# Minibinder against a bacterial cyclase

The target is a cyclase from Bacteria.

Target sequence: MVRESPFGDSRGSKTKKEINVITLIARHQVADWDKWFAVYEEQRGQLAGMGVTGEAALRSTTDGNDVVVRHEFDSLEAAEEFIKQTENPEMAEALRAGGVDPDTLTMELFHCH

Starting binder, 85 residues: MSEEKKKEQEEVEKQLFKIIRKIEKELESGDDEDGIKAAYHLAILLWFAGINAKKNPDVLEELKDAIKKVAGEVNKLEEEEKKAA

Predicted starting complex, target first:
């Protein structure tokens, strides 16, 4: 299902040529939304240091532990480097211990037009 | 190296040590909920470090030491749980 933004305008001086950003859609199960989101909320300000230029955390309306995280990047290289970190076995262990089920993690990259 | 890059490196270093100190506090409390938070903060630390390792090798060296400390504390907690059980 493709959703249209009700606010489809861009504001500011940067326009269509700079909108060619990369959007990462990451989806995964968490063991407990409140605990996962408490940490996400504390750490979302540090995402810029990982190359993220925009973000949102989304919670499924039918399964409160089904999470989508939207991250934006200024280049495909930045997005691919972010994803490469998930190939680290220590990362998978840390995510699981923190309540993220890495076996349910999917990541897809899109050009934002 | 420009002044902007030096400022970025200092900010990265500050953020890394803030995460590390938060993990240390969460592990010291011994609370199960804090242990879960510490694990997720460790994942964030690994992500942050992996992305920034190319840009700042000195920060990477300090991060290696911090990761070894955190891993050692987790092993101590696991050993204590086995004793208590």
């Amino acid at each position: 299902m493709v959703r249209e933004s009700p606010f489809g305008d861009s504001r500011g001086s940067k326009t269509k040529k700079e909108i060619n950003v990369i959007t990462l859609i990451a989806r995964h199960q968490v063991a407990d939304w409140d605990k996962w989101f408490a940490v996400y909320e504390e750490q979302r300000g540090q995402l810029a240091g990982m190359g993220v230029t925009g973000e949102a955390a989304l919670r499924s309306t039918t399964d409160g532990n089904d999470v989508v995280v939207r991250h934006e990047f200024d280049s495909l290289e930045a997005a691919e480097e972010f994803i490469k970190q998930t190939e680290n076995p220590e990362m998978a262990e840390a995510l699981r211990a923190g309540g993220v089920d890495p076996d349910t993690l999917t990541m897809e990259l899109f050009h934002c037009h | 190296m420009s002044e902007e890059k030096k400022k970025e490196q200092e900010e990265v270093e500050k953020q890394l040590f803030k995460i590390i100190r938060k993990i240390e506090k969460e592990l010291e409390s011994g609370d199960d909920e804090d242990g879960i938070k510490a694990a997720y903060h460790l994942a964030i630390l690994l992500w942050f470090a992996g992305i920034n390792a190319k840009k700042n090798p000195d920060v990477l060296e300090e991060l290696k030491d911090a990761i070894k400390k955190v891993a050692g504390e987790v092993n101590k907690l696991e050993e204590e749980e086995k004793k208590a059980a």

Structures and outcomes here are all computed, not measured; they are what a structure prediction model expects, and real binding may differ.

## Helix 2 along target residues 94–100

**Round 1** combines three swaps in the binder's helix 2: A39P/Y40D/G50L. In the starting design, Ala39 rests on the target's Ala97. Tyr40 hydrogen-bonds to the target's Trp36 and lies against Trp36, Val39, Leu95 and Val100. Gly50 only grazes Glu81 and Gln85.

Computed A39P/Y40D/G50L vs. the parent sequence: negative for binding. The variant has no pose reliable enough to read new contacts from. One likely factor is Y40D, which puts a small, charged side chain where an aromatic ring met a largely greasy surface, but the three swaps are not separated.

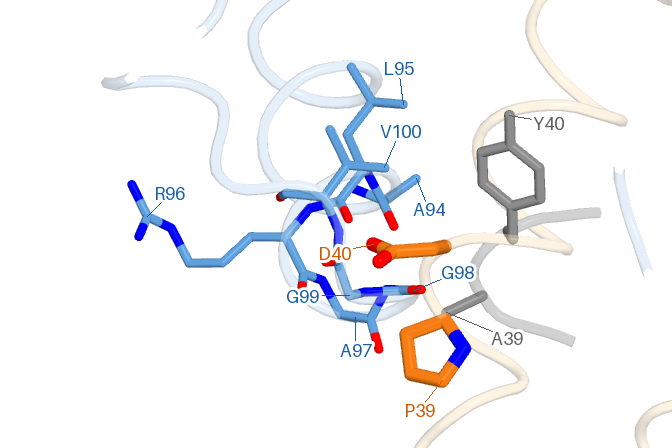
A39P and Y40D laid onto the earlier design's pose, near target residues Ala94 to Val100; the old side chains are gray, the new ones orange and the target's residues blue. Dashes in these pictures mark polar contacts in a single prediction; the text goes by what most predictions agree on, which may be fewer bonds.

**Round 2** returns to the starting design with I36N/A39N/K54R, all in helix 2. Ile36 sits on the target's Gly98 and Ala39 on its Ala97, while Lys54 makes only slight contact with Glu81.

Against the parent sequence, I36N/A39N/K54R likely loses on binding. Again the predicted pose is too uncertain to give contacts. Asn39 is larger and more polar than the alanine it replaces, which may suit Ala97 poorly, though any of the three could be responsible.

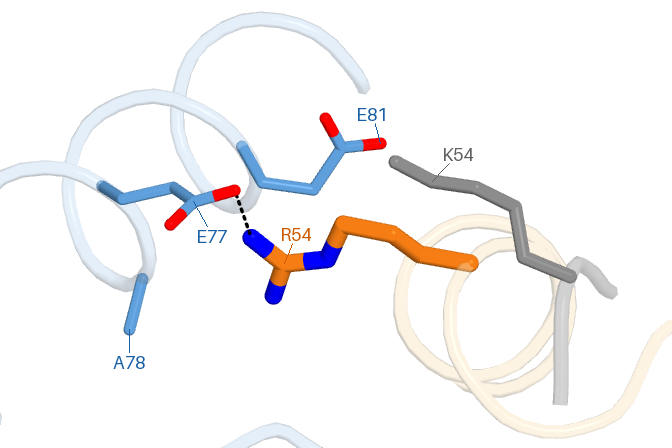
K54R, shown with target residues Glu77, Ala78 and Glu81.

## Helix 1 and the far half of helix 2

**Round 3** makes one swap, Q15M, in the binder's helix 1. Gln15 lies against the target's Gln46, a pairing of two polar side chains.

The Q15M variant's engagement with the target likely fades. No dependable pose comes with it, so the new contacts are unknown. A plausible reason is that methionine gives up the polar group that suits Gln46.

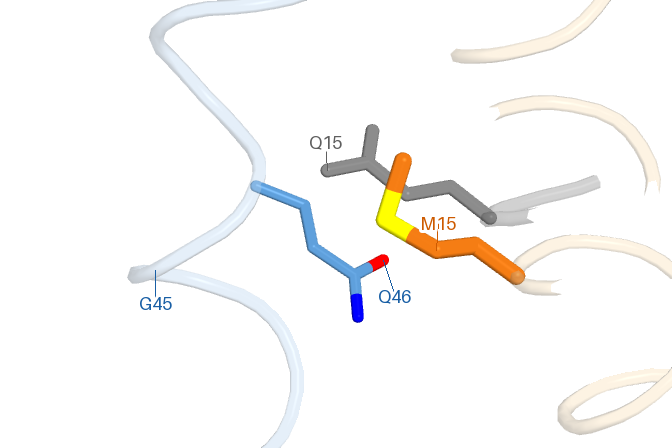
Q15M, shown with target residues Gly45 and Gln46.

**Round 4** tests F48L/G50Y/K54P, toward the far end of helix 2. Phe48 covers the target's Gly49 and Met50, Gly50 brushes Glu81 and Gln85, and Lys54 comes only loosely near Glu81.

Once the F48L/G50Y/K54P variant is adopted, the binder is predicted to bind the target more loosely. The model does not settle on a trustworthy pose. Proline tends to disrupt helices, so K54P may contribute, but the loss cannot be pinned on one swap.

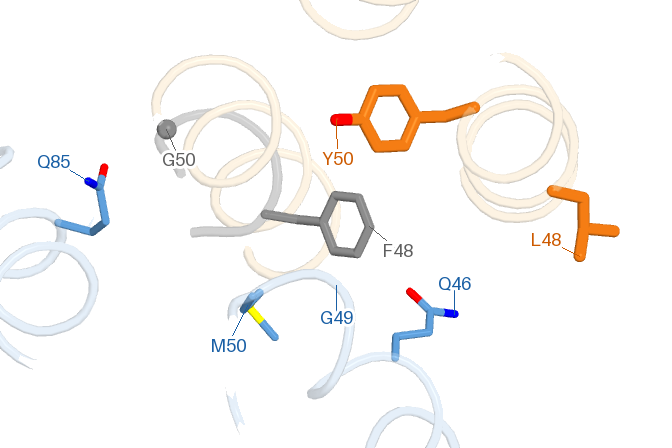
F48L and G50Y laid onto the earlier design's pose, near target residues Gln46, Gly49, Met50 and Gln85.

**Round 5** is I19M, in helix 1. Ile19 rests against the target's Gln46, one helical turn along from Gln15.

Our model estimates that I19M boosts binding, and the swap is carried into the parent sequence. Met19 still rests against Gln46, so the listed contacts do not explain the gain. Methionine's longer, more flexible chain may simply fit better here.

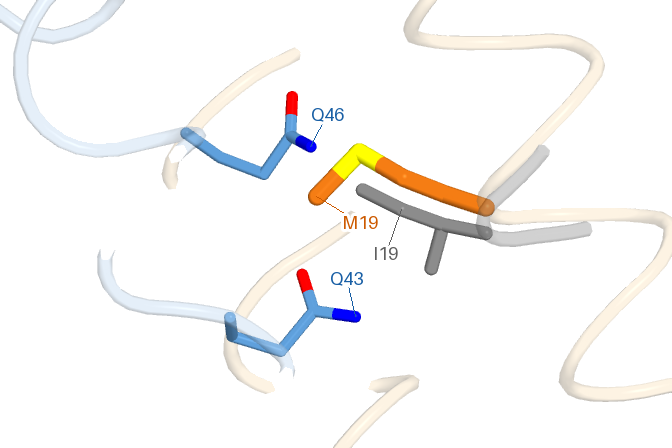
I19M, shown with target residues Gln43 and Gln46.

**Round 6** is K22L, also in helix 1. Lys22 forms a salt bridge with the target's Glu42.

K22L is predicted to weaken binding, so lysine stays. Leu22 only skims Glu42 and Gln43. The likely reason is charge: leucine cannot pair with an acidic residue.

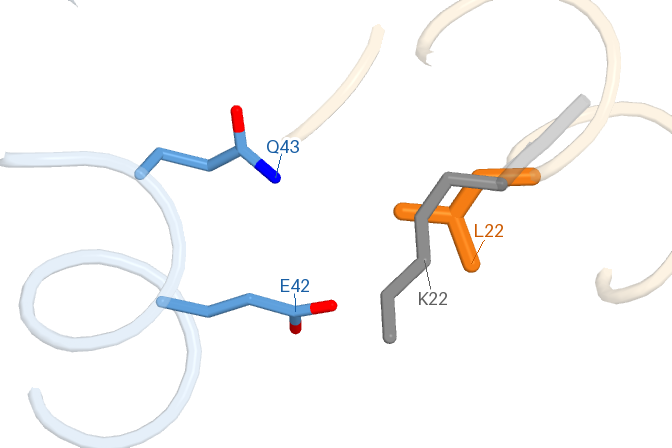
K22L, shown with target residues Glu42 and Gln43.

## The start of helix 2 and the Trp47 site

**Round 7** is I36Q, near the start of helix 2. Ile36 sits on the target's Gly98, with the charged Lys35 close by.

Computed I36Q vs. the parent sequence: strongly positive for binding. Gln36 joins the parent. It now meets Lys35, Gly98 and Gly99, and nearby the binder's Asp34 gains a salt bridge with Lys35. Lys37 also comes to rest on Lys35, while Glu33 leaves it and Tyr40 loses Val100. A polar side chain probably suits this mix of charge and glycine better than a greasy one.

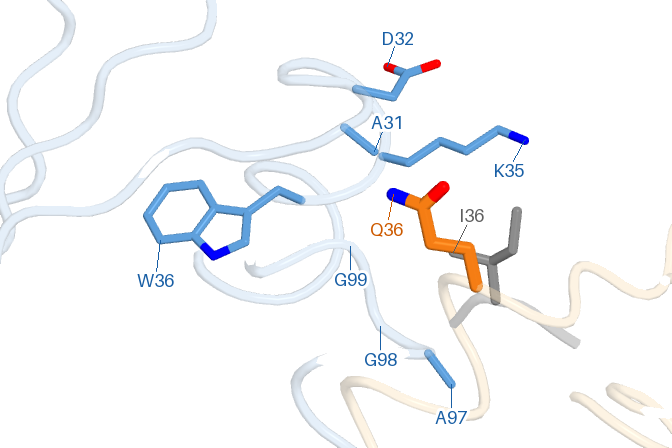
I36Q, shown with target residues Ala31, Asp32, Lys35, Trp36 and Ala97 to Gly99.

**Round 8** combines W47M/N52Q in helix 2 with A71F in helix 3. Trp47 reaches the target's Met50, Phe82, Gln85, Thr86, Met91, Leu95 and Met107, and its side chain hydrogen-bonds to the backbone of Phe82. The side chain of Asn52 hydrogen-bonds to the backbone of Gly49. Ala71 lies at the edge of Glu90.

Against the parent sequence, W47M/N52Q/A71F likely ties on binding, and the parent stays as it is. Met47 loses Leu95, Met107 and the hydrogen bond. Gln52 keeps its bond to Gly49, and Phe71 now lies against Glu90. Elsewhere, Gln15 regains Gln46 and Tyr40 regains Val100. These gains may offset what Met47 gives up, but the round does not show which swap helps.

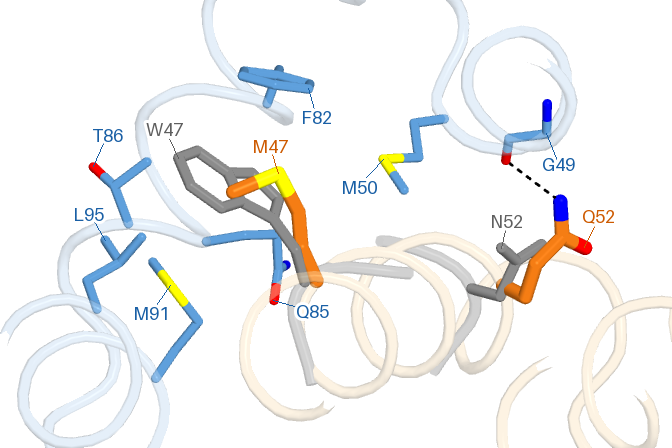
W47M and N52Q, shown with target residues Gly49, Met50, Phe82, Gln85, Thr86, Met91 and Leu95.

## Helix 1, helix 3 and the middle of helix 2

**Round 9** is Q9E/K22R/A71F. Gln9, in helix 1, has no steady contact with the target. In the current parent, Lys22 only grazes Glu42 and Gln43, and Ala71 touches Glu90 lightly.

The Q9E/K22R/A71F variant's engagement with the target likely fades sharply. Arg22 forms a salt bridge with Glu42 and Phe71 covers Glu90, yet the start of helix 2 suffers: Asp34 loses its salt bridge with Lys35, and Gln36 loses Lys35 and Gly99 while gaining a hydrogen bond to the backbone of Gly98. Those losses may outweigh the local gains. Which swap causes them is unclear.

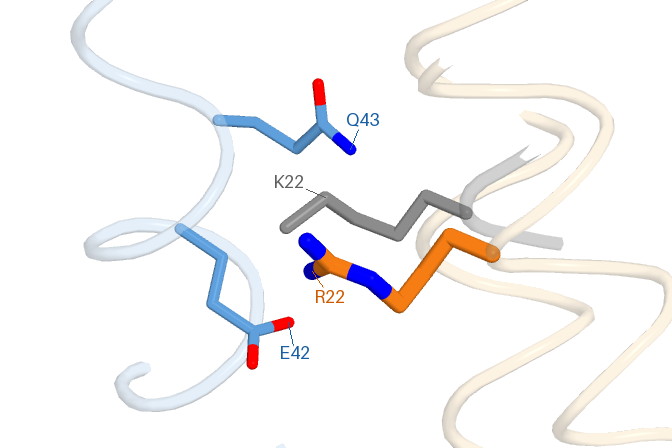
K22R, shown with target residues Glu42 and Gln43.

**Round 10** is Y40W/A43T/I51N, all in helix 2. Tyr40 hydrogen-bonds to Trp36 and lies against Trp36, Val39, Leu95 and Gly98. Ala43 fits against Ala94 and Leu95, and Ile51 against Met50, Phe82 and Gln85.

Once the Y40W/A43T/I51N variant is adopted, the binder is predicted to bind the target much more loosely. Trp40 keeps its neighbours and adds Val100, but trades the bond to Trp36 for one to the backbone of Gly98. Thr43 adds Met91. Asn51 is left with only passing contacts, and the Asp34 and Gln36 contacts with Lys35 disappear. A polar asparagine among greasy neighbours is a likely weak point, though the swaps are not tested apart.

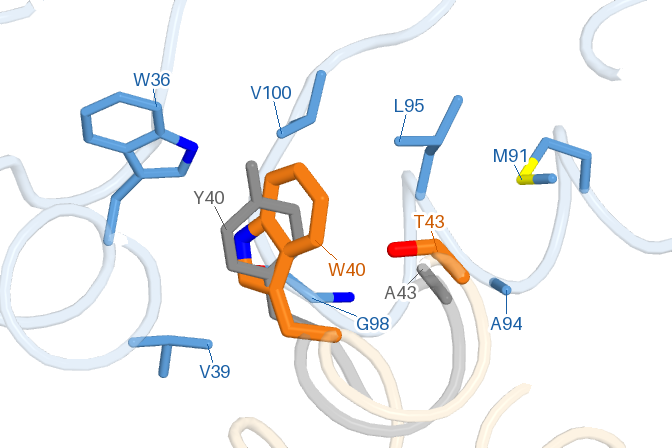
Y40W and A43T, shown with target residues Trp36, Val39, Met91, Ala94, Leu95, Gly98 and Val100.

**Round 11** tries W47M alone. Trp47 has the same broad set of contacts as in round 8, including the hydrogen bond to the backbone of Phe82.

Our model estimates that W47M strongly diminishes binding. Met47 again loses Leu95, Met107 and the hydrogen bond, and this time Asp34 and Gln36 also let go of Lys35. The smaller, non-aromatic side chain probably fills the site less well. The tie in round 8 suggests that its companion swaps can compensate.

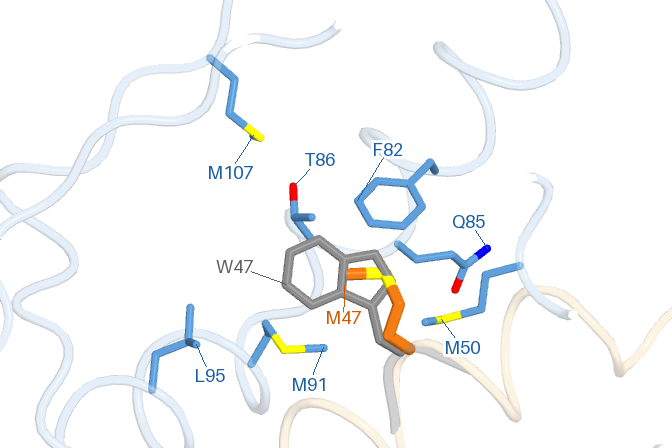
W47M, shown with target residues Met50, Phe82, Gln85, Thr86, Met91, Leu95 and Met107.

**Round 12** is K18R/L42I/F48Y. Lys18, in helix 1, makes marginal contact with Gln46. In helix 2, Leu42 sits on Ala94 and Phe48 on Gly49 and Met50.

K18R/L42I/F48Y is predicted to weaken binding by a wide margin. All three new side chains keep the old contacts, so the direct contacts do not explain the result. The changes lie elsewhere: Asp34 loses its salt bridge with Lys35, Lys37 leaves Lys35, and Trp47 leaves Leu95. No single swap can be blamed.

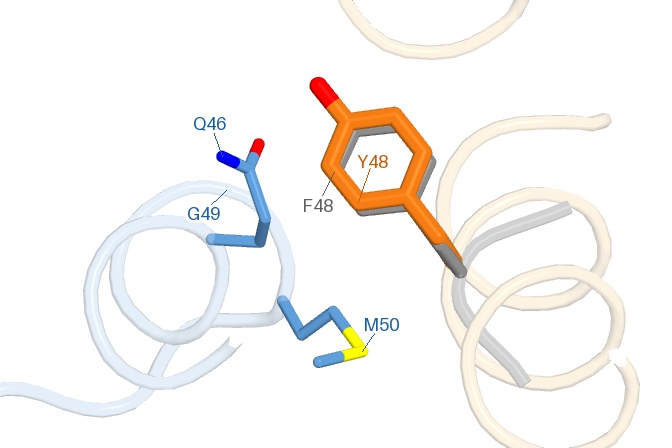
F48Y, shown with target residues Gln46, Gly49 and Met50.

## Positions 22 and 43, and their neighbours on helix 2

**Round 13** is K14R/K22R/A43V. Lys14, in helix 1, has no steady contact with the target. Lys22 grazes Glu42 and Gln43, and Ala43 rests on Ala94 and Leu95.

Computed K14R/K22R/A43V vs. the parent sequence: positive for binding, and all three swaps are carried forward. Arg22 lies along Glu42 and forms a salt bridge with it, while Val43 keeps Ala94 and Leu95. Tyr40 exchanges Leu95 for Val100, and Ile51 gains Glu81. The salt bridge is a reasonable source of the gain, but the three swaps arrive together and Arg14 still touches nothing steadily.

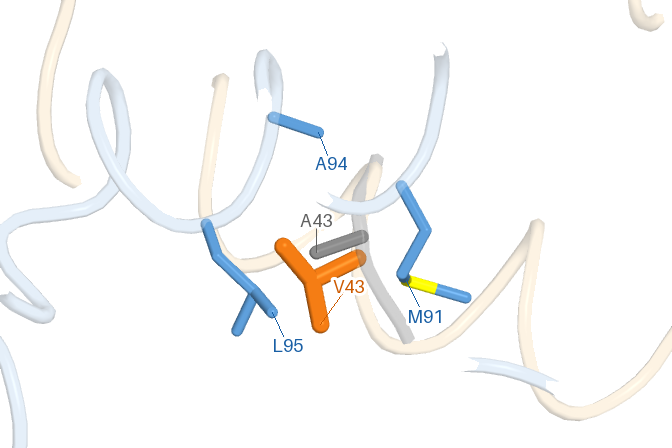
A43V, shown with target residues Met91, Ala94 and Leu95.

**Round 14** is I44Y, in helix 2. Ile44 rests on the target's Gln43.

Against the parent sequence, I44Y likely loses on binding, and by a lot. Tyr44 actually touches more, adding Val39 and Met50 to Gln43, and His41 gains a hydrogen bond to Glu42. Asp34 draws back from Lys35. The added contacts do not explain the loss; the larger side chain may be crowded here.

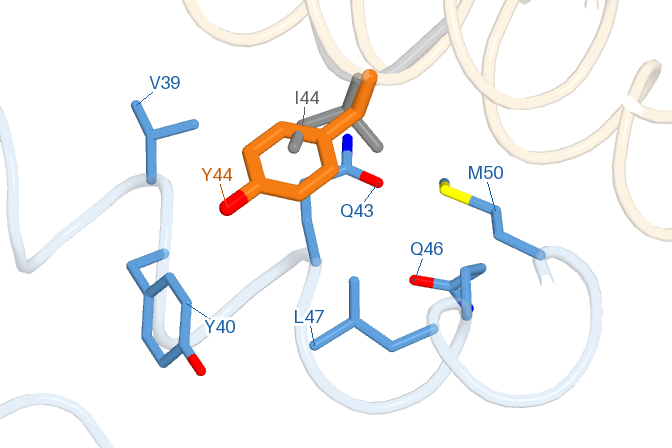
I44Y, shown with target residues Val39, Tyr40, Gln43, Gln46, Leu47 and Met50.

**Round 15** puts W47M into the updated parent, where Trp47 has the same contacts as before.

The W47M variant's engagement with the target likely fades. Met47 once more gives up Leu95, Met107 and the hydrogen bond to Phe82. Val43 picks up Met91, but Ile51 loses Glu81. As before, the likely reason is the loss of a large aromatic side chain that can also hydrogen-bond.

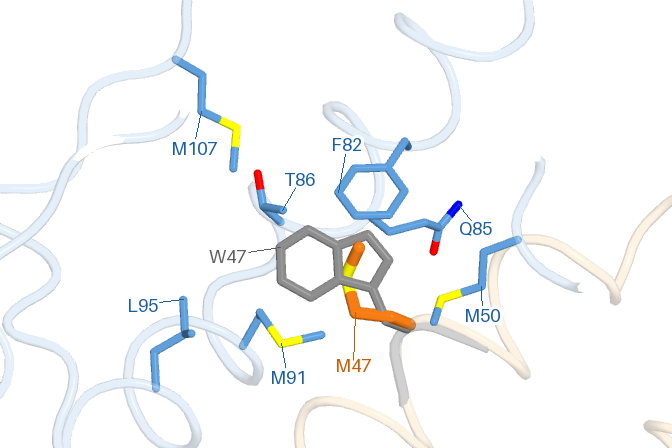
W47M in the updated parent, shown with target residues Met50, Phe82, Gln85, Thr86, Met91, Leu95 and Met107.

**Round 16** is A39H, in helix 2. Ala39 sits on the target's Ala97.

Once the A39H variant is adopted, the binder is predicted to bind the target far more loosely. His39 touches both Ala97 and Gly98, but Asp34 loses its contacts with Lys35, including the salt bridge, and Gln36 loses Gly98. The bulkier side chain probably displaces its neighbours at this tight spot.

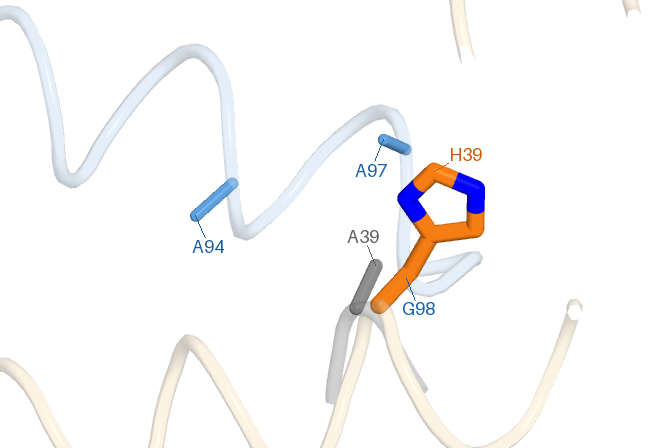
A39H, shown with target residues Ala94, Ala97 and Gly98.

## The best design and what the target wants

The best design is the parent sequence after round 13, with I19M, I36Q, K14R, K22R and A43V. It is predicted to bind far better than the starting design.

Final binder: MSEEKKKEQEEVERQLFKMIRRIEKELESGDDEDGQKAAYHLVILLWFAGINAKKNPDVLEELKDAIKKVAGEVNKLEEEEKKAA

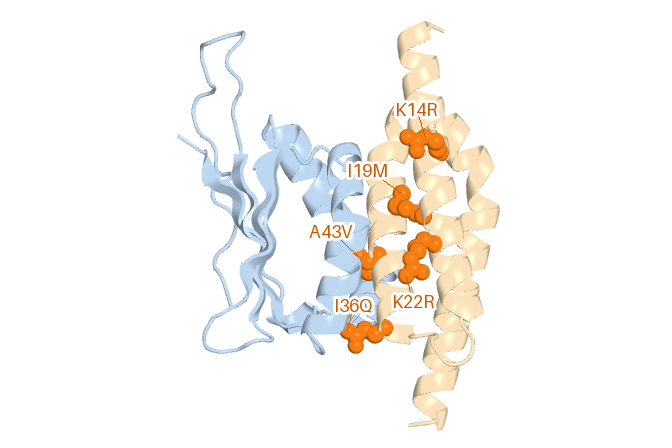
The whole final complex, with the target pale blue, the binder pale orange and the side chains that differ from the starting design as orange spheres.

The predictions favor a binder whose helix 2 carries most of the interface, with helix 1 adding polar and charged contacts. Position 47 wants a large aromatic side chain: tryptophan spans the greasy site around Met50, Phe82, Met91 and Met107, and methionine alone loses twice, although it ties when N52Q and A71F come with it.

Position 36 favors glutamine over isoleucine beside Lys35 and the glycines at 98 and 99. Asparagine there appears only in a losing combination. An acidic residue at 34 can pair with Lys35, and that salt bridge is missing from several of the weaker variants.

Position 39 should stay small. Histidine alone is strongly unfavorable, and proline and asparagine appear only in losing combinations. Position 44 favors isoleucine over the larger tyrosine. Tyrosine at 40, phenylalanine at 48 and isoleucine at 51 are sensible to keep, but their replacements are tested only in groups, so the evidence is weaker.

On helix 1, position 22 wants a positive charge facing Glu42. Leucine loses there, while arginine appears in both a winning and a losing combination. Near Gln46, the predictions favor methionine at 19 but glutamine at 15, so the same side chain does not suit both. Valine at 43 belongs to a winning set, but its own share is unknown.

The main things to avoid are bulk against Ala97, loss of the positive charge facing Glu42, and trimming the aromatic side chain at 47. More contacts alone are not a reliable guide: tyrosine at 44 and histidine at 39 both touch more of the target, and both are predicted to bind much worse.